A binder for the DNA sulfur modification protein DndE from Pseudomonas faces a mixed chemical problem: covering aromatic and aliphatic side chains on several helices while accommodating the charged residues and loops around them.

Target: MMIRTLHLSERAKEQLVRLKRLTGFRNWNVLCRWALCTSLSDPSPVSQQKIMTDSNVELSWAVLTGEWGEVYEQLLYERCELEGVEPSPDGMHELLIRHVHRGIGMLGAEIRGQGVSLMLRAAVGEPQ

Starting binder: MLDKFNERIFKLFVKLVKKDFGIDPDDKEFEEEIKEKVKKKGFYNTMVKYLYYKPLFFDSDDDQ

A model of the two together, with the target as the first chain:
């Protein structure tokens, strides 16, 4: 089952523009996947506050996930169960939006505090 | 605690990881290594950690 297109808020778009410049990653889909996984690694439930997806930035599911679509869908399904959200197409789409937006903010904060080089060194220390 | 994972998605995950590393699709030892990580950390955590680190290790997303 295909998850609907990801639309971003204006604030998230602005944050991604800065992240793209700071990290050297060239594509929105890479940054959004990284953001999603950053948020999904955090065990804290994501806020249910409404997100206004009011920007002109949208990524289809195929663009966002490439060949990994069913893997990402499984992650969203399991995350719904962990957070007590119905793992329906609507529930998974809602968590996709919320986790991408939280992840964008989390990456911004990590880069301000640690820089990209420090994040890469941490990654090498956790390959298990 | 419970070993709860979708076997079909596991096989897809392993296939795609092998592709990222250029590993022989028939390499059974690599698949068993990933299966052991799933048993220790769970399938969700294994997938999330891999996908989180993928862009940091594989600077290959320029092909989009």
């Amino acid at each position: 089952m295909m998850i609907r297109t990801l639309h971003l808020s204006e604030r998230a778009k602005e944050q991604l523009v800065r992240l793209k410049r700071l990290t050297g990653f060239r594509n929105w889909n890479v940054l959004c996947r990284w953001a999603l996984c950053t948020s999904l690694s955090d065990p804290s439930p994501v806020s249910q506050q409404k997100i206004m997806t009011d920007s002109n930035v949208e990524l289809s599911w195929a663009v966002l996930t490439g060949e990994w679509g069913e893997v990402y869908e499984q992650l969203l399904y399991e995350r719904c169960e962990l957070e007590g959200v119905e793992p329906s197409p609507d529930g998974m789409h809602e968590l996709l939006i919320r986790h991408v937006h939280r992840g964008i903010g989390m990456l911004g904060a990590e880069i301000r505090g640690q820089g990209v080089s420090l994040m890469l060194r941490a990654a090498v220390g956790e390959p298990q | 605690m419970l070993d709860k994972f979708n076997e079909r998605i596991f096989k897809l995950f392993v296939k795609l990881v092998k592709k990222d590393f250029g590993i022989d699709p028939d390499d059974k030892e690599f698949e068993e290594e990933i299966k052991e990580k799933v048993k220790k950390k769970g399938f969700y955590n294994t997938m999330v950690k891999y996908l989180y680190y993928k862009p940091l290790f594989f600077d290959s997303d320029d092909d989009q």

Every structure and outcome here was computed, and none rests on a binding measurement. Changes always refer to the binder.

## Trial 1

The changes were Y52K, S60K, D61Y and Q64N. Y52, in helix 3, lay against target W34, C37 and T38. In the tail, S60 was free, D61 made a backbone hydrogen bond to target N27, and Q64 grazed target N29.

The predicted effect was positive, and this became the running best. K52 kept target C37 and T38, while K60 hydrogen-bonded to the backbone of target T23 and R26. Better tail anchoring may have helped, though no change was isolated.

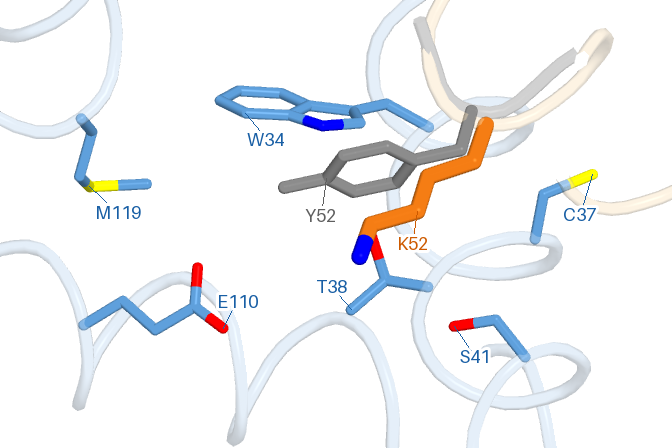
Y52K near target W34, C37 and T38, with the old side chain gray, the new one orange and target residues blue. Here and below, any dashes link polar atoms that lie close in one sampled model; only those that persist from model to model count as bonds in the text.

## Trial 2

F13W, L51A, K54E and L56R came together. F13, L51 and K54 all contacted target W68, and L56 met target F25, W34 and A123.

The predicted effect was strongly negative. A51 and E54 lost target W68, and R56 reached only target V124. Uncovering these aromatic rings was probably costly.

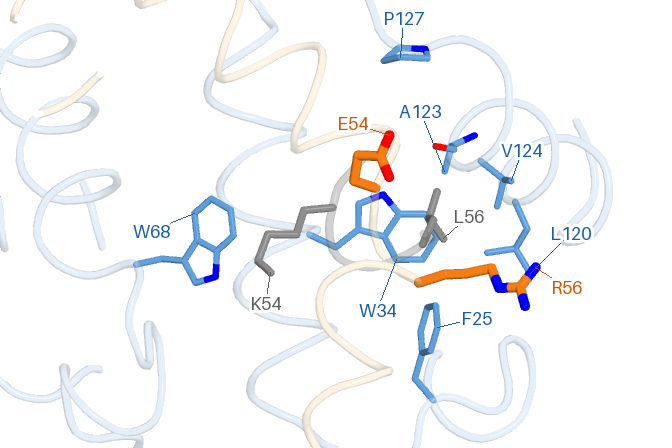
L56R and K54E with target F25, W34, W68 and V124.

## Trial 3

This trial combined Y50Q, L51V, Y53L and K60L. Y50 touched target W68, L51 sat among target C37, W68 and Y72, Y53 had no stable partner, and K60 held the target's T23–R26 stretch.

A large negative effect was predicted. Q50 left target W68 and L60 lost the hydrogen bonds. V51 kept its partners, though a shorter, β-branched side chain may fit them less well.

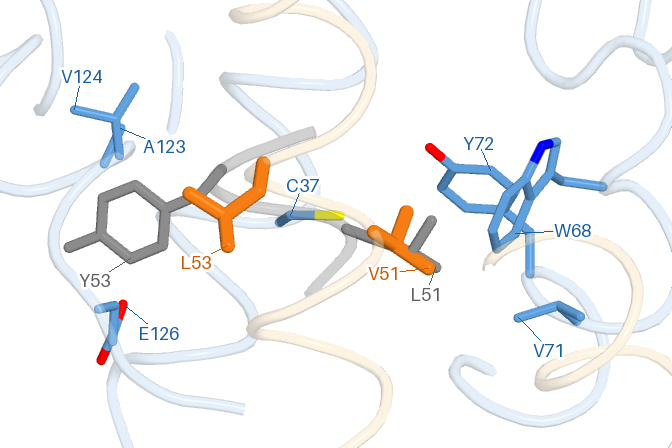
L51V and Y53L with target C37, W68, Y72, A123 and V124.

## Trial 4

Next were F5Y, V17G and K54Y. F5 brushed target Q74, while V17 and K54 rested against target W68.

The predicted effect was negative. Y5 engaged target Q74, but G17 and Y54 only skimmed the tryptophan. Glycine may also have destabilized helix 1.

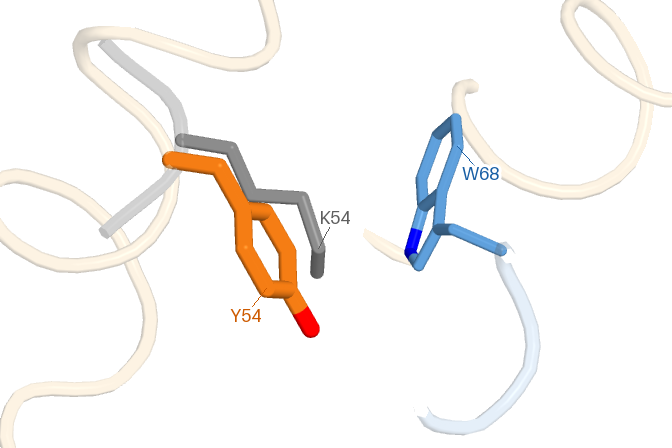
K54Y beside target W68.

## Trial 5

F13Y, D20G, Y44F and L51M were applied. F13 covered target W68 and V71, D20 grazed W68, and L51 met target C37, W68 and Y72. Y44 hydrogen-bonded to target R79 and the L40 backbone.

The predicted effect proved sharply negative. F44 kept the ring contacts but neither hydrogen bond, suggesting that the hydroxyl matters. Y13 also lost target V71, and M51 traded target C37 for V71 and L75.

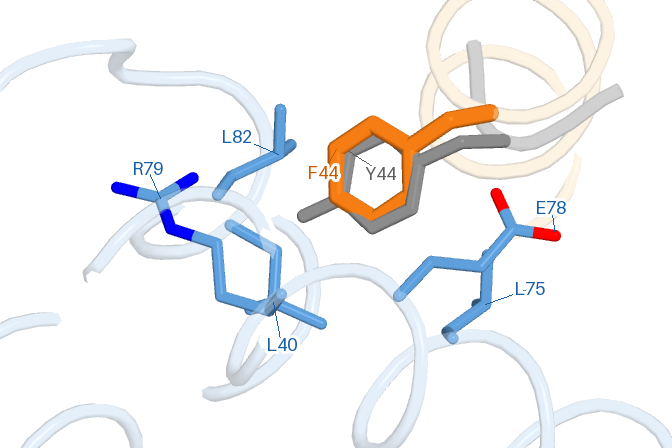
Y44F among target L40, L75, E78, R79 and L82.

## Trial 6

The changes were V17W, Y53L and D59I. V17 touched target W68, Y53 was unengaged, and D59 contacted target V30 and formed a salt bridge with target R33.

The predicted effect was roughly neutral, and the running best stayed. W17 scarcely reached target W68, and L53 and I59 had no lasting contacts. The salt bridge therefore looked dispensable.

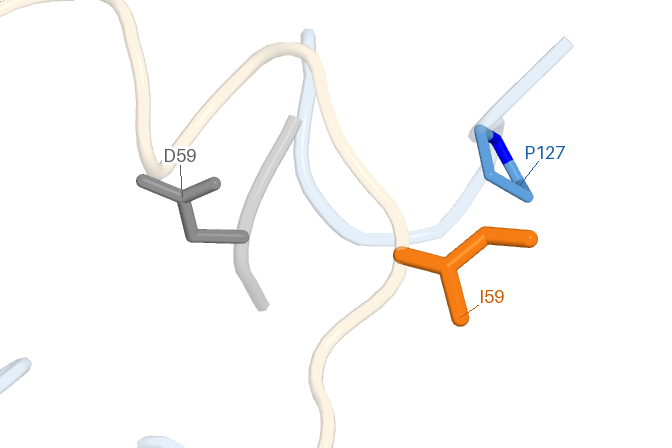
D59I near target P127, with the old binder laid onto the new pose.

## Trial 7

R8Y, V17F, K52L and F57Y followed. R8 formed a salt bridge with target E70, V17 met target W68, K52 lay on target C37 and T38, and F57 brushed target A123.

This had a negative predicted effect. L52 kept both partners and F17 only grazed the tryptophan. Y8 hydrogen-bonded to target E70, perhaps a poor substitute for charge pairing.

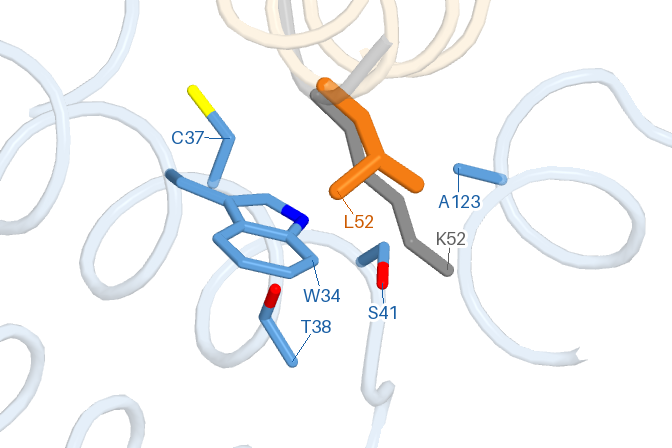
K52L with target W34, C37, T38 and S41.

## Trial 8

This set was R8I, F21V and K54H. R8 paired with target E70, F21 had no target partner, and K54 leaned on target W68.

The prediction was of a negative effect. H54 retained its contact, but I8 made none, again pointing toward the missing salt bridge.

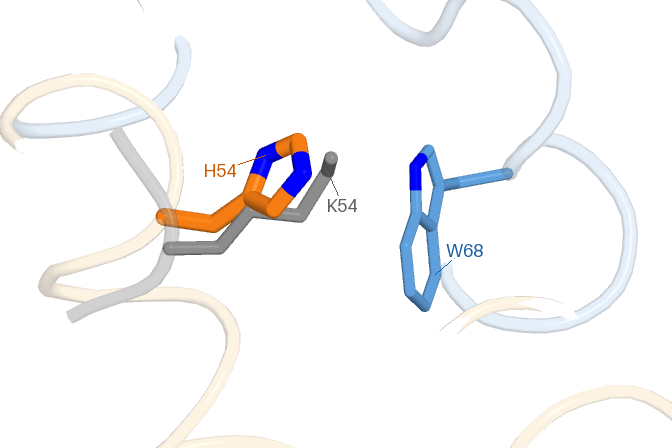
K54H next to target W68.

## Trial 9

K37R, Y44R and K54Q were combined. K37, in helix 2, was off the interface, and K54 touched target W68. Y44 nestled among target L40, L75, E78, R79 and L82.

The predicted effect came out negative. Q54 stayed on the tryptophan, while R44 kept only target E78, through a salt bridge. That probably could not replace the ring's packing and the hydroxyl's bonds.

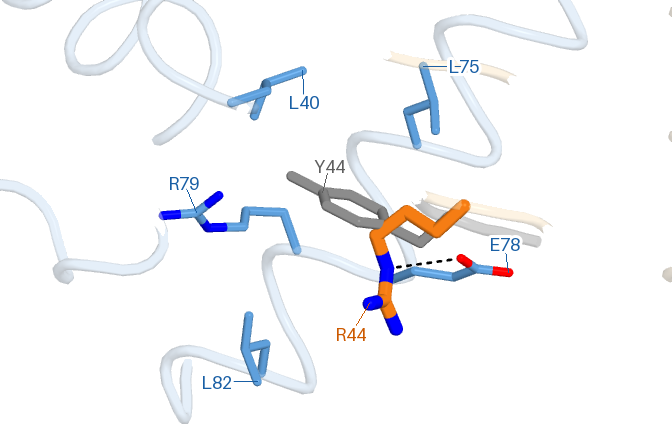
Y44R with target L40, L75, E78, R79 and L82.

## Trial 10

Here the changes were L16W, Y44A and D63H. L16 lay against target E67 and W68, Y44 filled its site between target L40 and R79, and D63 paired with target R26.

The predicted effect was heavily negative. The binder could not be placed reliably, so new contacts are unknown. Removing the tyrosine's ring is one plausible cause.

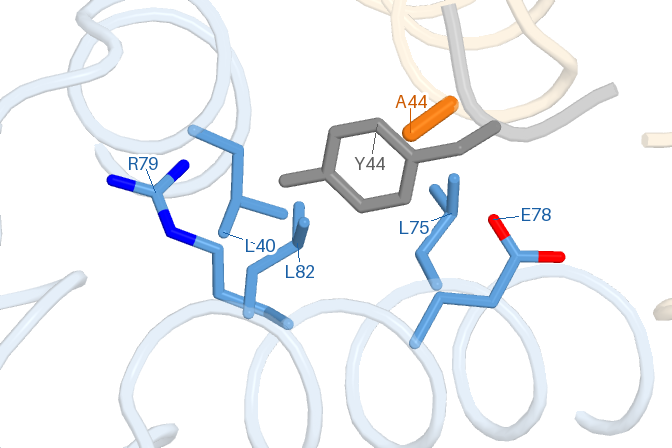
Y44A and target L40, L75, E78, R79 and L82.

## Trial 11

L12F, V48A, L51E and Y61F came next. L12 contacted target E70 and V71, V48 met target C37, L40 and S41, L51 adjoined target C37, W68 and Y72, and Y61 skimmed the target loop.

A strongly negative effect was predicted, and no trustworthy binding geometry emerged. A carboxylate at the largely nonpolar position 51 would be expected to pay a steep desolvation cost.

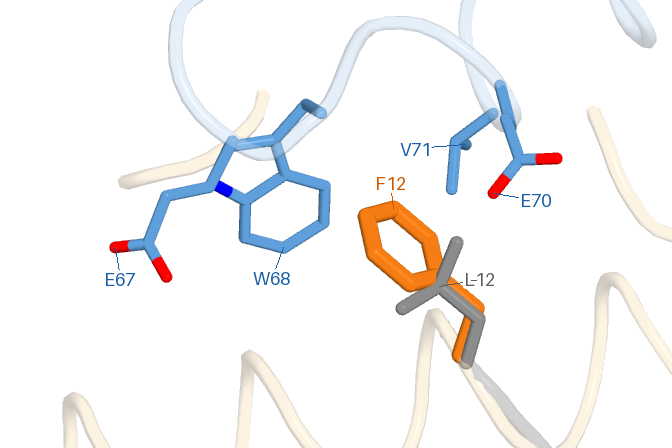
L12F near target E70 and V71, with the variant laid onto the earlier design's pose.

## Trial 12

The binder received R8L, L56Y, D59F and D62E. R8 and D59 paired with target E70 and R33 respectively, L56 touched target F25, W34 and A123, and D62 made a backbone hydrogen bond to target N27.

The predicted effect was negative. Y56 shifted toward target M119 and L120, and F59 took up target F25. These gains apparently did not offset the polar contacts lost, including those at positions 8 and 62.

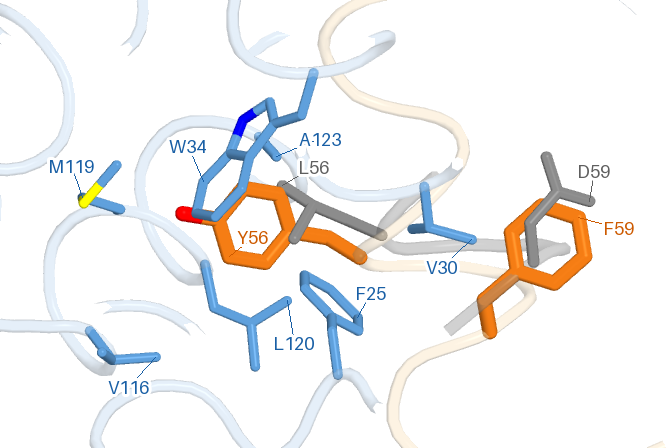
L56Y and D59F with target F25, W34, M119 and L120.

## Trial 13

F5T, F13D, F21N and Y61Q were made together. Only F13 had firm contacts, with target W68 and V71.

The predicted effect was negative and large. D13 hardly reached either, and neighboring binder residues lost contacts too. Replacing three phenylalanines with polar residues may also have weakened the binder's fold.

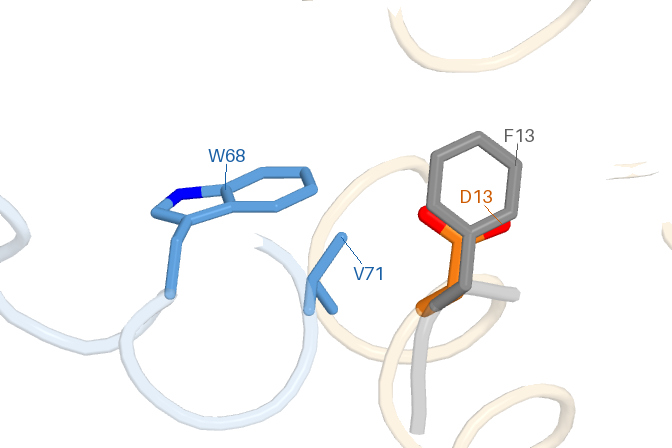
F13D beside target W68 and V71.

## Trial 14

This trial brought F21D, M47F, K49R and Y61M. M47 lay across target V71, Q74 and L75, Y61 grazed the target loop, and F21 and K49 had no stable target contacts.

Their predicted effect was severely negative. R49 gained a salt bridge to target E126, but F47 lost target Q74, and binder Y44 lost target E78 and L82. The rigid ring may have displaced helix 3, or D21 may have disturbed the fold.

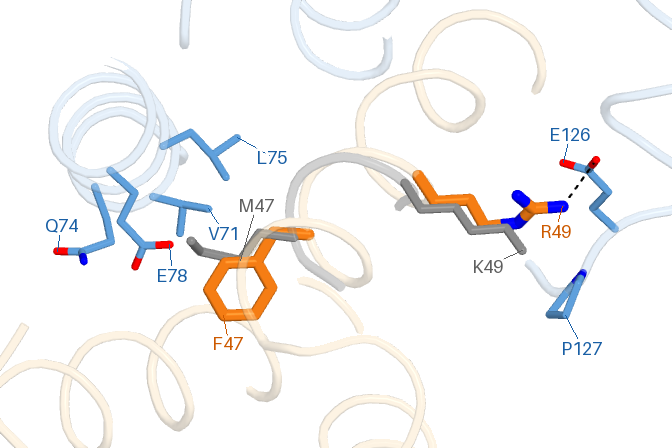
M47F and K49R with target V71, Q74, L75 and E126.

## Trial 15

F5E, N6Q and L12I all fell in helix 1. F5 brushed target Q74, N6 hydrogen-bonded to it, and L12 contacted target E70 and V71.

The predicted effect was positive, making this the running best. Q6 hydrogen-bonded to target E78, I12 kept only target E70, and binder F43 settled against target Q74 and E78. Glutamine's longer reach may have helped, but the credit cannot be divided.

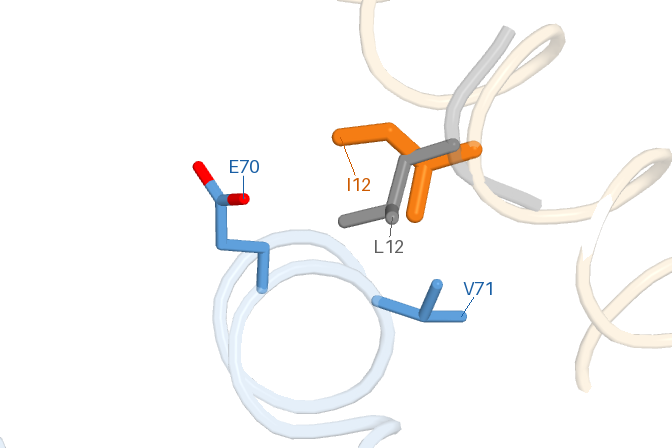
L12I near target E70 and V71.

## Trial 16

L16N, D20W and K54Y altered three neighbors of target W68. L16 touched it and target E67, D20 grazed it, and K54 rested on it.

A large negative effect was predicted. N16 kept the tryptophan and hydrogen-bonded to the target E67 backbone, but W20, Y54 and the unchanged Y50 made no steady contact with it. Poorer coverage of the ring is a likely explanation.

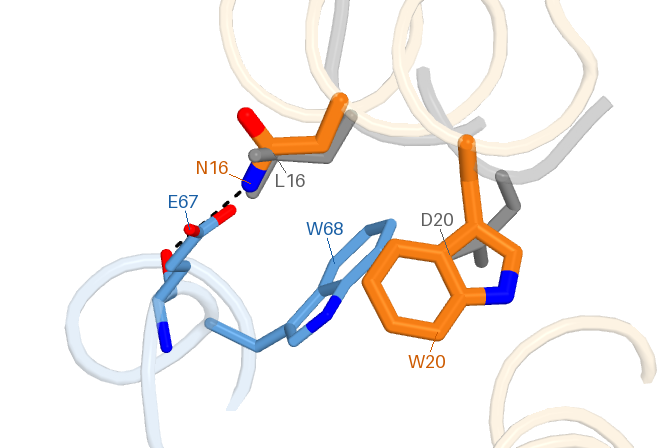
L16N and D20W with target E67 and W68.

## Trial 17

The changes were D27S, K40E and P55A. D27 and K40 lay off the interface, while P55 met target F25, V30 and W34.

The predicted effect was essentially nil, leaving the running best in place. A55 touched target R33 and W34, so a small nonpolar alternative to proline seemed tolerable.

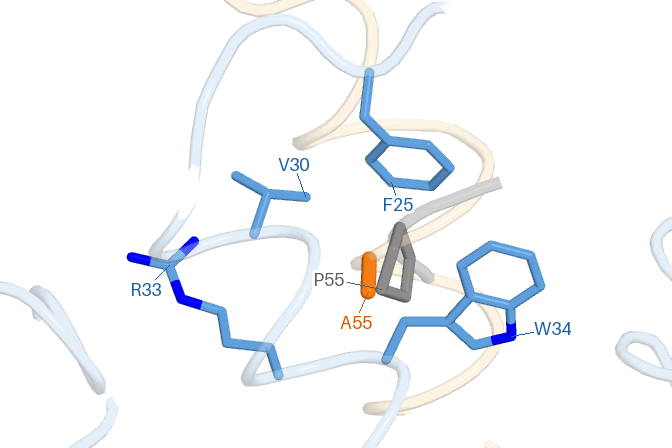
P55A with target F25, V30, R33 and W34.

## The overall best design

The best design came from trial 15 and had a confidently predicted interface. It carried F5E, N6Q, L12I, Y52K, S60K, D61Y and Q64N.

Final binder: MLDKEQERIFKIFVKLVKKDFGIDPDDKEFEEEIKEKVKKKGFYNTMVKYLKYKPLFFDKYDDN

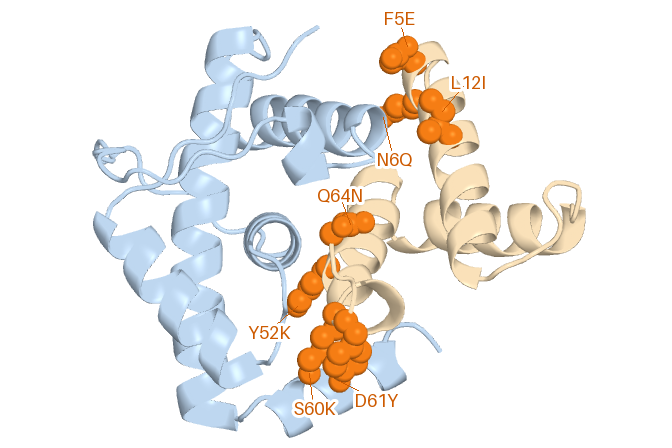
The final complex, with the target pale blue, the binder pale orange and changed side chains as orange spheres.

Because changes came in groups, each preference below is an inference. The predictions favor surrounding target W68 with binder F13, L16, Y50, L51 and K54. Leucine seems the right size at 51, and phenylalanine fared better at 13 than larger or more polar replacements. Position 44 favors tyrosine, whose ring meets target L75 and L82 while its hydroxyl can hydrogen-bond to target R79 and the L40 backbone. Aliphatic M47, V48 and L56 cover further nonpolar surface.

At the edges, the predictions favor arginine at 8 opposite target E70, glutamine at 6 reaching target E78, and lysine at 60 along the target loop. Positions 53, 55 and 59 look more forgiving. They disfavor acids at 13 or 51, polar replacements for F21, and extra aromatic bulk at 47, 54 or 56.